# Nanobody variants against a pyridoxamine 5'-phosphate oxidase domain protein

The target is pyridoxamine 5'-phosphate oxidase putative domain-containing protein.

Target sequence: MSLGDDKYLLLTTFRRNGTPVPTPVWAVRRGGTIYAWSAADAGKVKRIRNNADVTIAPCDFRGNPTGDSAPARAKVLDERASEEARHLIGRKYGLVGKITLLGSRIRRGRTGTVGIEITET

Starting nanobody, numbered sequentially along the chain: EVQLLESGGGEVQPGGSLRLSCAASGFTLSRYLMSWYRQAPGKQREWVSHIEHSDRIGYAESVKGRFTISRDNAKNTLYLQMSSLRAEDTAVYYCARVLELDGIDHDVWGQGTLVTVKP

Modelled complex:
């Protein structure tokens, strides 16, 4: 099972001074690329825009790692690509995923969440 | 009860060395990203170093080559070996278990240990 195929991904992003911030995210792997989903105003999105170098590892829902970390690059996606990422997330996480995505769209609007493209380096 | 307890601080001359320890209780230290921070008088707290569960390590630029983070899983203890100490390293040093869930910090902090590098 490759990174992004597990139920949760521990995504560690970094502040300008190097400070790490690990957080579990929903993620889906498509080919060689991993897609994650986040609120657009989340700290992880701001950190990725500043520093695209991240680490990823498989984890449980509480953020406990279940395998080794790997280096990766992350990119915050534009609206069209984010919609594709949300669609992939909805397929992976089934009814719970679709309800969560719908609820978030109602609360935040379409542009209130973004996709994140992650590629192992 | 999840707790972190730092020790090993003290007074040293410039160029000297100290080893700080952080004993963890209530959780398995090696399962989490662990960090050292420091706060000098009148300054904001700053990140010093971290070690991931997978042993990936980072250092602040100001301490690279002088400080070494490590852990002993059998003792459930995190270490910071400090060498070539300078007056600017004078601070209270804290260890932390770092995690963000749903945009909320779930960090656990120790009480801190004071390191004083004499002028």
């Amino acid at each position: 099972m490759s990174l992004g195929d597990d139920k949760y991904l521990l995504l560690t992003t970094f502040r300008r001074n190097g400070t790490p911030v690990p957080t579990p995210v929903w993620a889906v792997r498509r080919g060689g690329t991993i897609y994650a989903w986040s609120a657009a105003d989340a700290g992880k999105v701001k950190r990725i825009r500043n520093n695209a170098d991240v680490t990823i590892a498989p984890c449980d829902f509480r953020g406990n790692p279940t395998g080794d970390s790997a280096p990766a690059r992350a990119k915050v996606l534009d609206e069209r690509a984010s919609e594709e990422a949300r669609h992939l997330i909805g397929r992976k996480y089934g009814l719970v995923g679709k309800i969560t995505l719908l609820g978030s769209r109602i609360r935040r609007g379409r542009t209130g969440t973004v996709g994140i493209e992650i590629t192992e380096t | 009860e999840v707790q972190l307890l730092e020790s090993g601080g003290g007074e040293v001359q410039p160029g000297g060395s100290l080893r700080l320890s952080c004993a963890a209780s209530g959780f398995t230290l090696s399962r989490y990203l662990m960090s050292w921070y420091r706060q000098a008088p009148g300054k904001q707290r700053e990140w010093v170093s971290h070690i991931e569960h997978s042993d990936r390590i980072g250092y602040a630029e100001s301490v690279k080559g002088r400080f070494t983070i490590s852990r002993d899983n059998a003792k459930n203890t995190l270490y910071l070996q400090m060498s070539s100490l300078r007056a600017e390293d004078t601070a209270v040093y804290y260890c932390a278990r770092v995690l963000e869930l749903d945009g909320i910090d779930h960090d656990v902090w120790g009480q801190g240990t004071l390191v004083t590098v004499k002028p």

All structures and binding outcomes here are computed predictions, with no measurements behind them.

## CDR2 and CDR3 contacts

The first variant, H53->L + L99->F + E100->M, is predicted to bind far more weakly than the starting nanobody. Originally, binder H53 hydrogen-bonds to the backbone of target G67, binder L99 only grazes the surface, and binder E100 forms a salt bridge with target R47. The hydrophobic replacements cannot make those polar side-chain interactions, a plausible cost, but the variant has no reliable modelled placement to inspect.

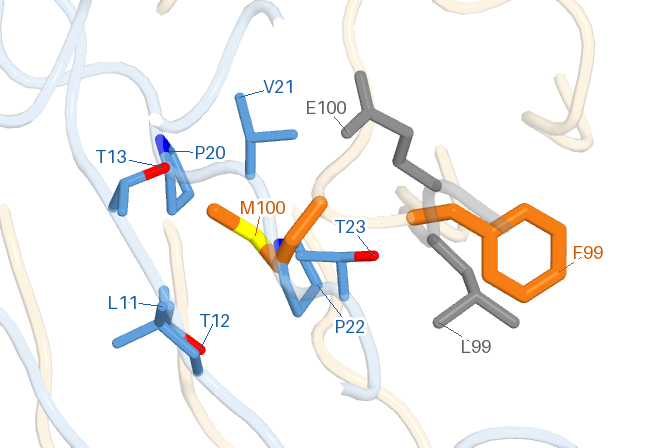
E100->M and L99->F overlaid on the earlier pose near target V21, P22 and T23, with old side chains gray, new ones orange and target residues blue. Here and below, any dashes link polar atoms that lie close in one sampled model; a bond that most other predictions lack is treated as absent in the text.

H53->M + L101->D also greatly underperforms the starting design in silico. Methionine gives up the histidine's hydrogen bond, while aspartate puts a charge where leucine rested against target P24. Burying a carboxylate against proline is generally costly, although no dependable complex is available to confirm that explanation.

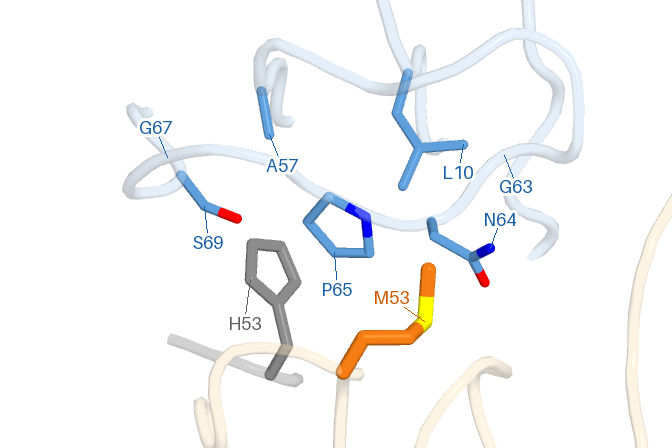
H53->M beside target P65, G67 and S69.

L101->I is predicted to boost binding, and this variant becomes the current lead. Isoleucine keeps the contact with target P24 and also reaches target R62. Since leucine and isoleucine match in size and are both hydrophobic, the gain probably reflects a better fit for a side chain that branches nearer the backbone.

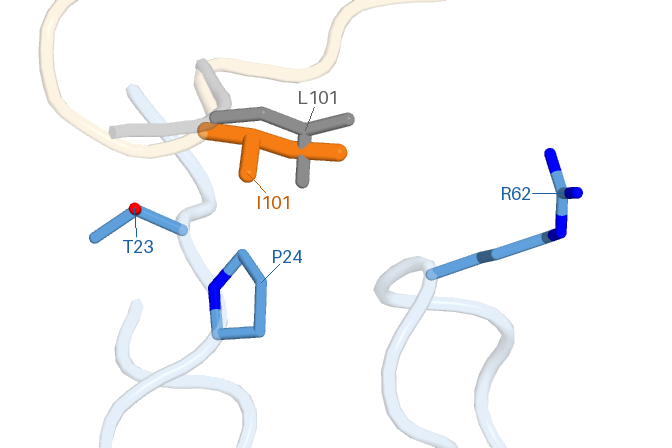
L101->I with target T23, P24 and R62.

With H50->Y + V98->N added, the nanobody is predicted to bind more tightly, and both substitutions are carried forward. Binder H50 touched target P20, whereas tyrosine spans target P20 and F14. Binder position 98 meets target P22 either way, and framework Y37 picks up a contact with target T19 that the starting design also had. Broader aromatic packing is a reasonable explanation, though the two substitutions are not tested separately.

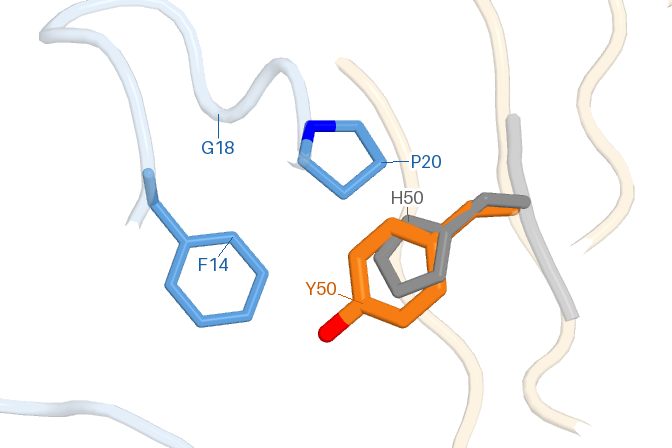
H50->Y next to target F14, G18 and P20.

E52->R + E100->K + D102->F is far less likely to bind than the current lead, by the model. Of the binder's replaced acids, E52 hydrogen-bonded to target T55 and S69, E100 paired with target R47, and D102 merely brushed target T23. The variant cannot be placed with confidence, but repulsion between the new lysine and target R47 may contribute.

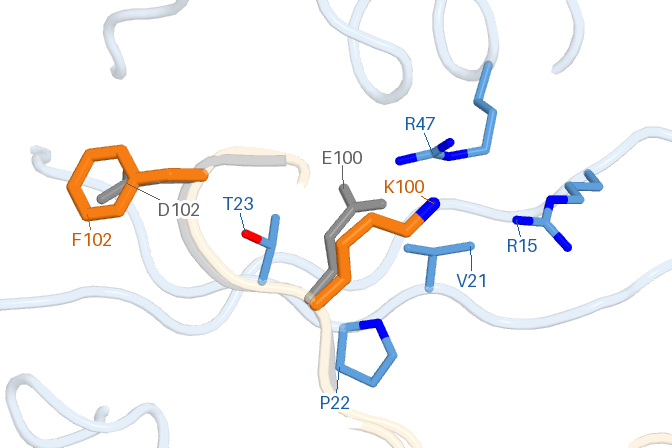
E100->K and D102->F superimposed on the earlier pose, near target R15, T23 and R47.

## CDR1 and the neighbouring loops

Y32->N + L33->V is predicted to diminish binding. Binder Y32 both lay against target N64 and hydrogen-bonded to it, while the shorter asparagine holds no lasting contact. Valine preserves the leucine's contacts with target P20 and P22, so the loss at position 32 is the likelier cause.

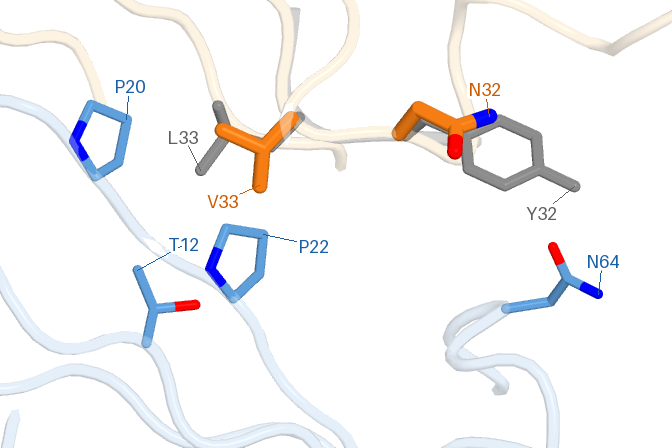
Y32->N and L33->V with target P20, P22 and N64.

H53->S + N98->V + D105->P outperforms the current lead in silico and replaces it. Serine trades the histidine's contacts at target P65 and G67 for a hydrogen bond to the backbone of target S69. The restored valine still meets target P22, and binder position 105 has no steady contact before or after.

Other binder residues shift too: Y32 gains target P65, and L99 gains target P22 and G63. Meanwhile, binder L33 leaves target P22, binder Y37 leaves target T19, and binder R56 loses its hydrogen bond to target S69. A smaller residue at 53 may let the loops settle differently, and proline may stiffen CDR3, but no single substitution can take the credit.

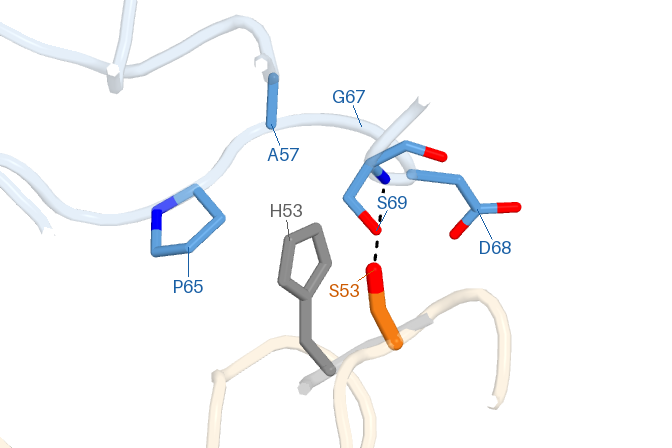
H53->S among target P65, G67, D68 and S69.

The single substitution Y32->R gives a nanobody predicted to bind more weakly. Arginine retains a hydrogen bond to target N64 and contact with target P65, but no longer packs against the asparagine, and binder L99 loses target P22. This suggests that the tyrosine ring offers a shape that a flexible hydrogen-bond donor cannot replace.

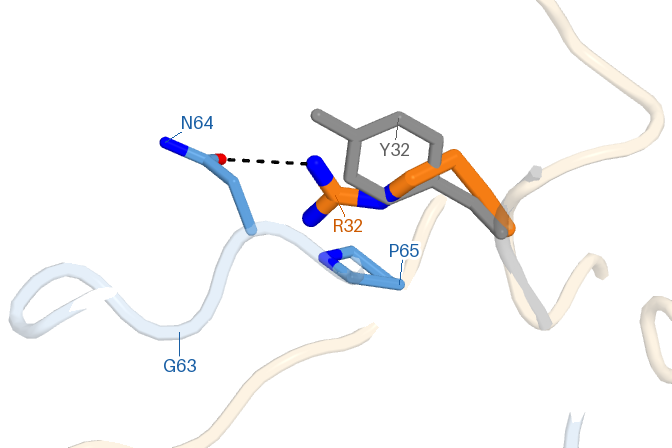
Y32->R facing target G63, N64 and P65.

## CDR3 along the target strand

E100->N alone is predicted to diminish binding sharply. Asparagine keeps the contact with target V21 and the backbone-to-backbone hydrogen bond with target P22. Being shorter and neutral, it loses the packing against target T23 and the salt bridge to target R47. Backbone pairing thus appears insufficient without glutamate's charge and reach.

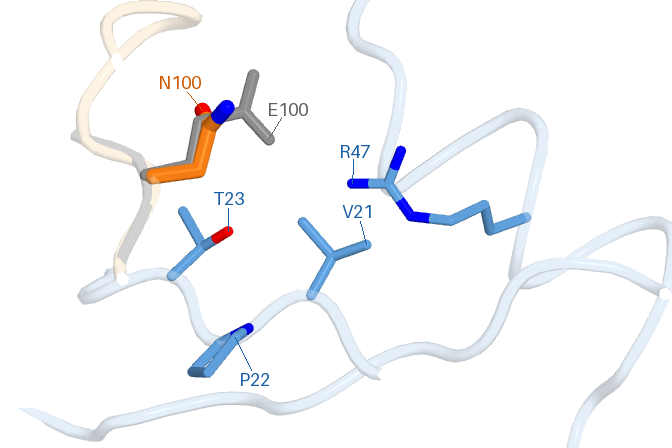
E100->N with target V21, P22, T23 and R47.

L33->V + R56->L + E100->Y underperforms the current lead in silico. Valine touches target P22 as well as P20, and leucine at 56 keeps target T55 but loses target P71. Tyrosine forfeits the salt bridge, yet preserves the backbone pairing and hydrogen-bonds to target R15. That bond may help explain why the decline is milder than with asparagine, although the accompanying substitutions cloud the comparison.

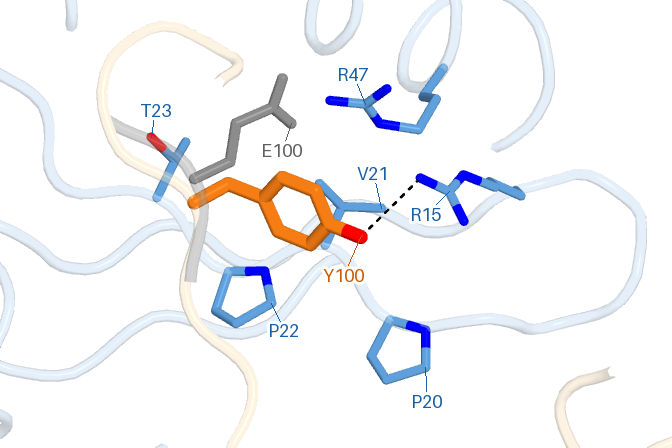
E100->Y near target R15, V21, P22, T23 and R47.

## CDR1 and CDR2 around the target loop

By the model, Y32->Q + S35->L + S54->I is much less likely to bind. Glutamine keeps target P65 but loses target N64. Isoleucine cannot reproduce the serine's hydrogen bond to target S69, and neighbouring binder S53 loses its bond to that residue too. Binder L35 now rests on target P20, and binder R31 gains a salt bridge to target D68, but these additions apparently do not compensate.

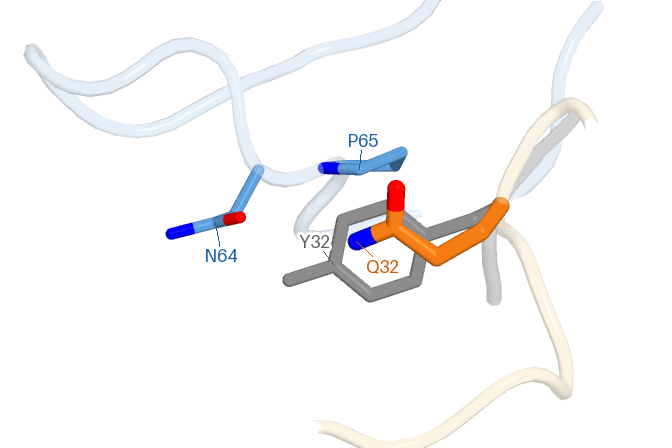
Y32->Q beside target N64 and P65.

For R31->H + L33->G + L99->W, the prediction is far weaker binding. In the current lead, R31 only skims target P65, L33 covers target P20, and L99 fits against target P22 and G63. Glycine could leave a gap and tryptophan could crowd its site, but both ideas remain conjecture because the variant finds no convincing pose.

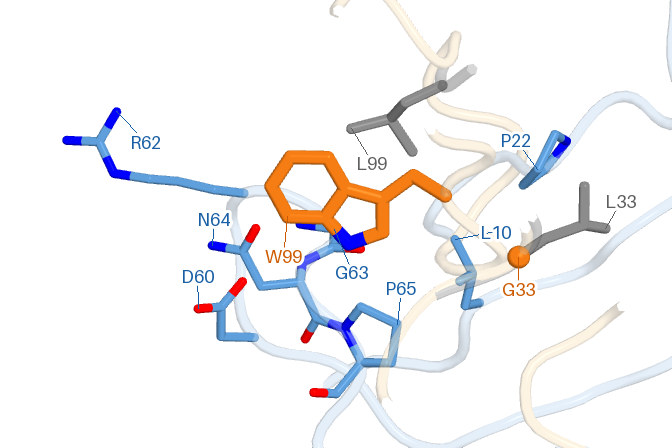
L99->W and L33->G laid onto the earlier pose, near target L10, P22, R62 and G63.

Y50->F + S53->R + S54->T is predicted to bind more weakly than the current lead. Phenylalanine retains target F14 and P20, and threonine keeps the hydrogen bond to target S69 while touching target D68. The clearest loss is at binder position 53, where arginine leans on target P65 instead of bonding to the backbone of target S69. That exchange may account for the decline.

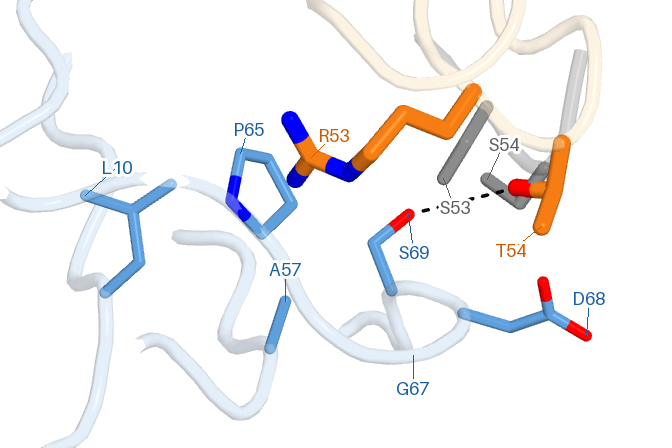
S53->R and S54->T along target P65, D68 and S69.

Y32->M + S35->D + R56->H underperforms in silico. Methionine still lies against target N64 and P65 but lacks tyrosine's hydrogen bond, and histidine keeps target P71 while losing target T55. Aspartate, like the serine before it, scarcely reaches target P20. Binder W47 and V98 also lose target N17 and P22, respectively, so several small losses may outweigh the contacts gained elsewhere.

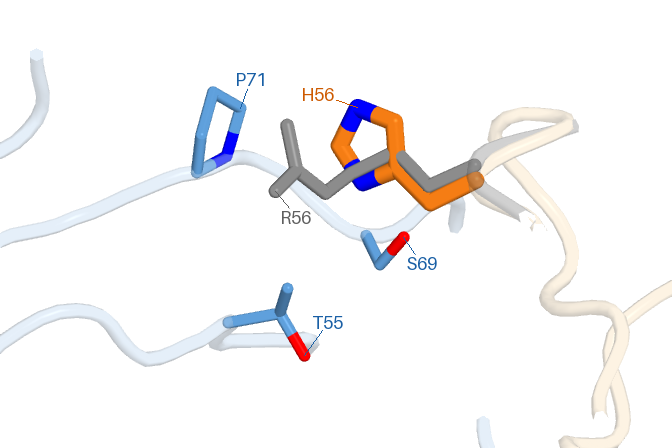
R56->H with target T55, S69 and P71.

S53->W + S54->T + I101->L is predicted to diminish binding greatly. Tryptophan spreads over target L10, A57, P65 and S69, and hydrogen-bonds to the target backbone at G67 rather than S69. Threonine still bonds to target S69, and leucine still meets target P24. The broader contact at 53 does not explain so large a drop. Leucine reverses an earlier favorable substitution, and the bulky indole may displace neighbours, since binder E52 and E100 stop packing against target T55 and T23, respectively.

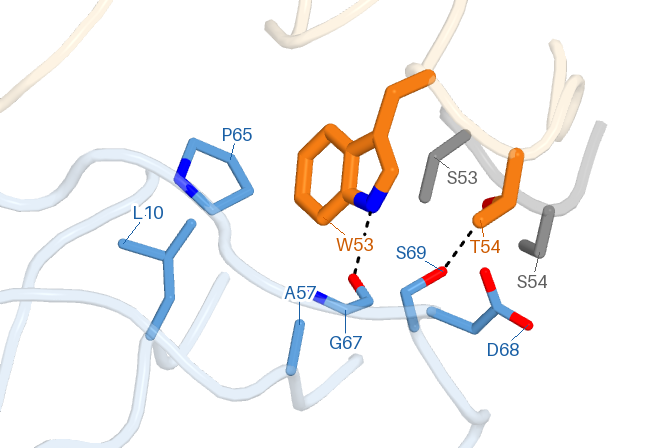
S53->W and S54->T amid target L10, A57, P65, G67, D68 and S69.

Y32->H + I101->L makes the nanobody less likely to bind, by the model. Histidine touches target P65 but loses target N64, while leucine keeps target P24. Both substitutions may contribute, given the earlier single-substitution results at these positions.

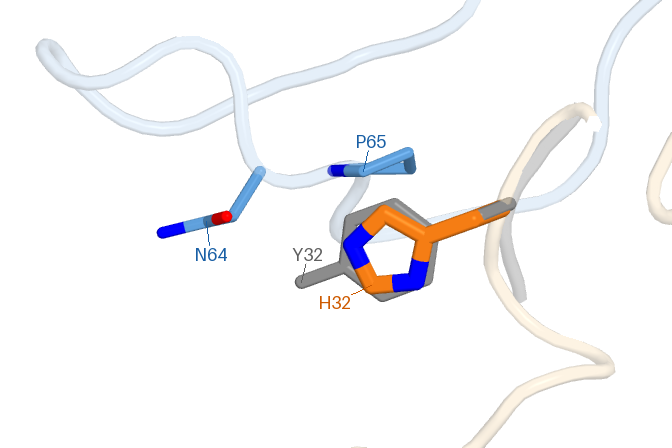
Y32->H next to target N64 and P65.

## The whole interface

The best design of the series carries H50->Y + H53->S + L101->I + D105->P, with position 98 back at its original valine. It is predicted to bind far more tightly than the starting nanobody, and its interface is modelled with confidence.

Its sequence is: EVQLLESGGGEVQPGGSLRLSCAASGFTLSRYLMSWYRQAPGKQREWVSYIESSDRIGYAESVKGRFTISRDNAKNTLYLQMSSLRAEDTAVYYCARVLEIDGIPHDVWGQGTLVTVKP

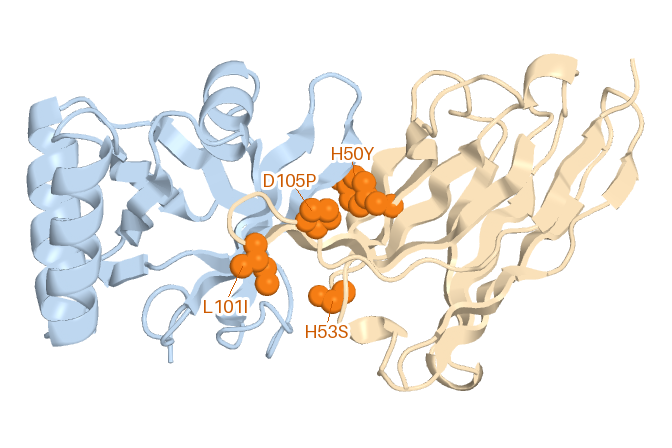
The final complex, with the target pale blue, the binder pale orange and side chains that differ from the start as orange spheres.

The predictions favor a binder that covers the target's proline-rich strand from P20 to P24 and holds polar anchors around it. In CDR3, they favor glutamate at 100, which pairs with the backbone of target P22 and with the charge of target R47. They also prefer isoleucine over leucine at 101, against target P24, although its contact with target R62 does not persist. Binder L33, V98 and L99 supply medium-sized hydrophobic side chains, while binder W47 and an aromatic ring at 50 cover the region around target P20.

At the target loop, the predictions favor tyrosine at binder position 32, which combines packing and hydrogen bonding at target N64. Small polar residues at binder positions 53 and 54 suit target S69, supported by binder E52 and R56 near target T55, though this evidence comes from combined substitutions. The changes to avoid are neutralizing or reversing the charge at 100, replacing the tyrosine at 32 and, less certainly, placing a charge at 101 or bulky residues at 53, 54 or 99. Added contact area does not improve predicted binding in variants that give up these anchors.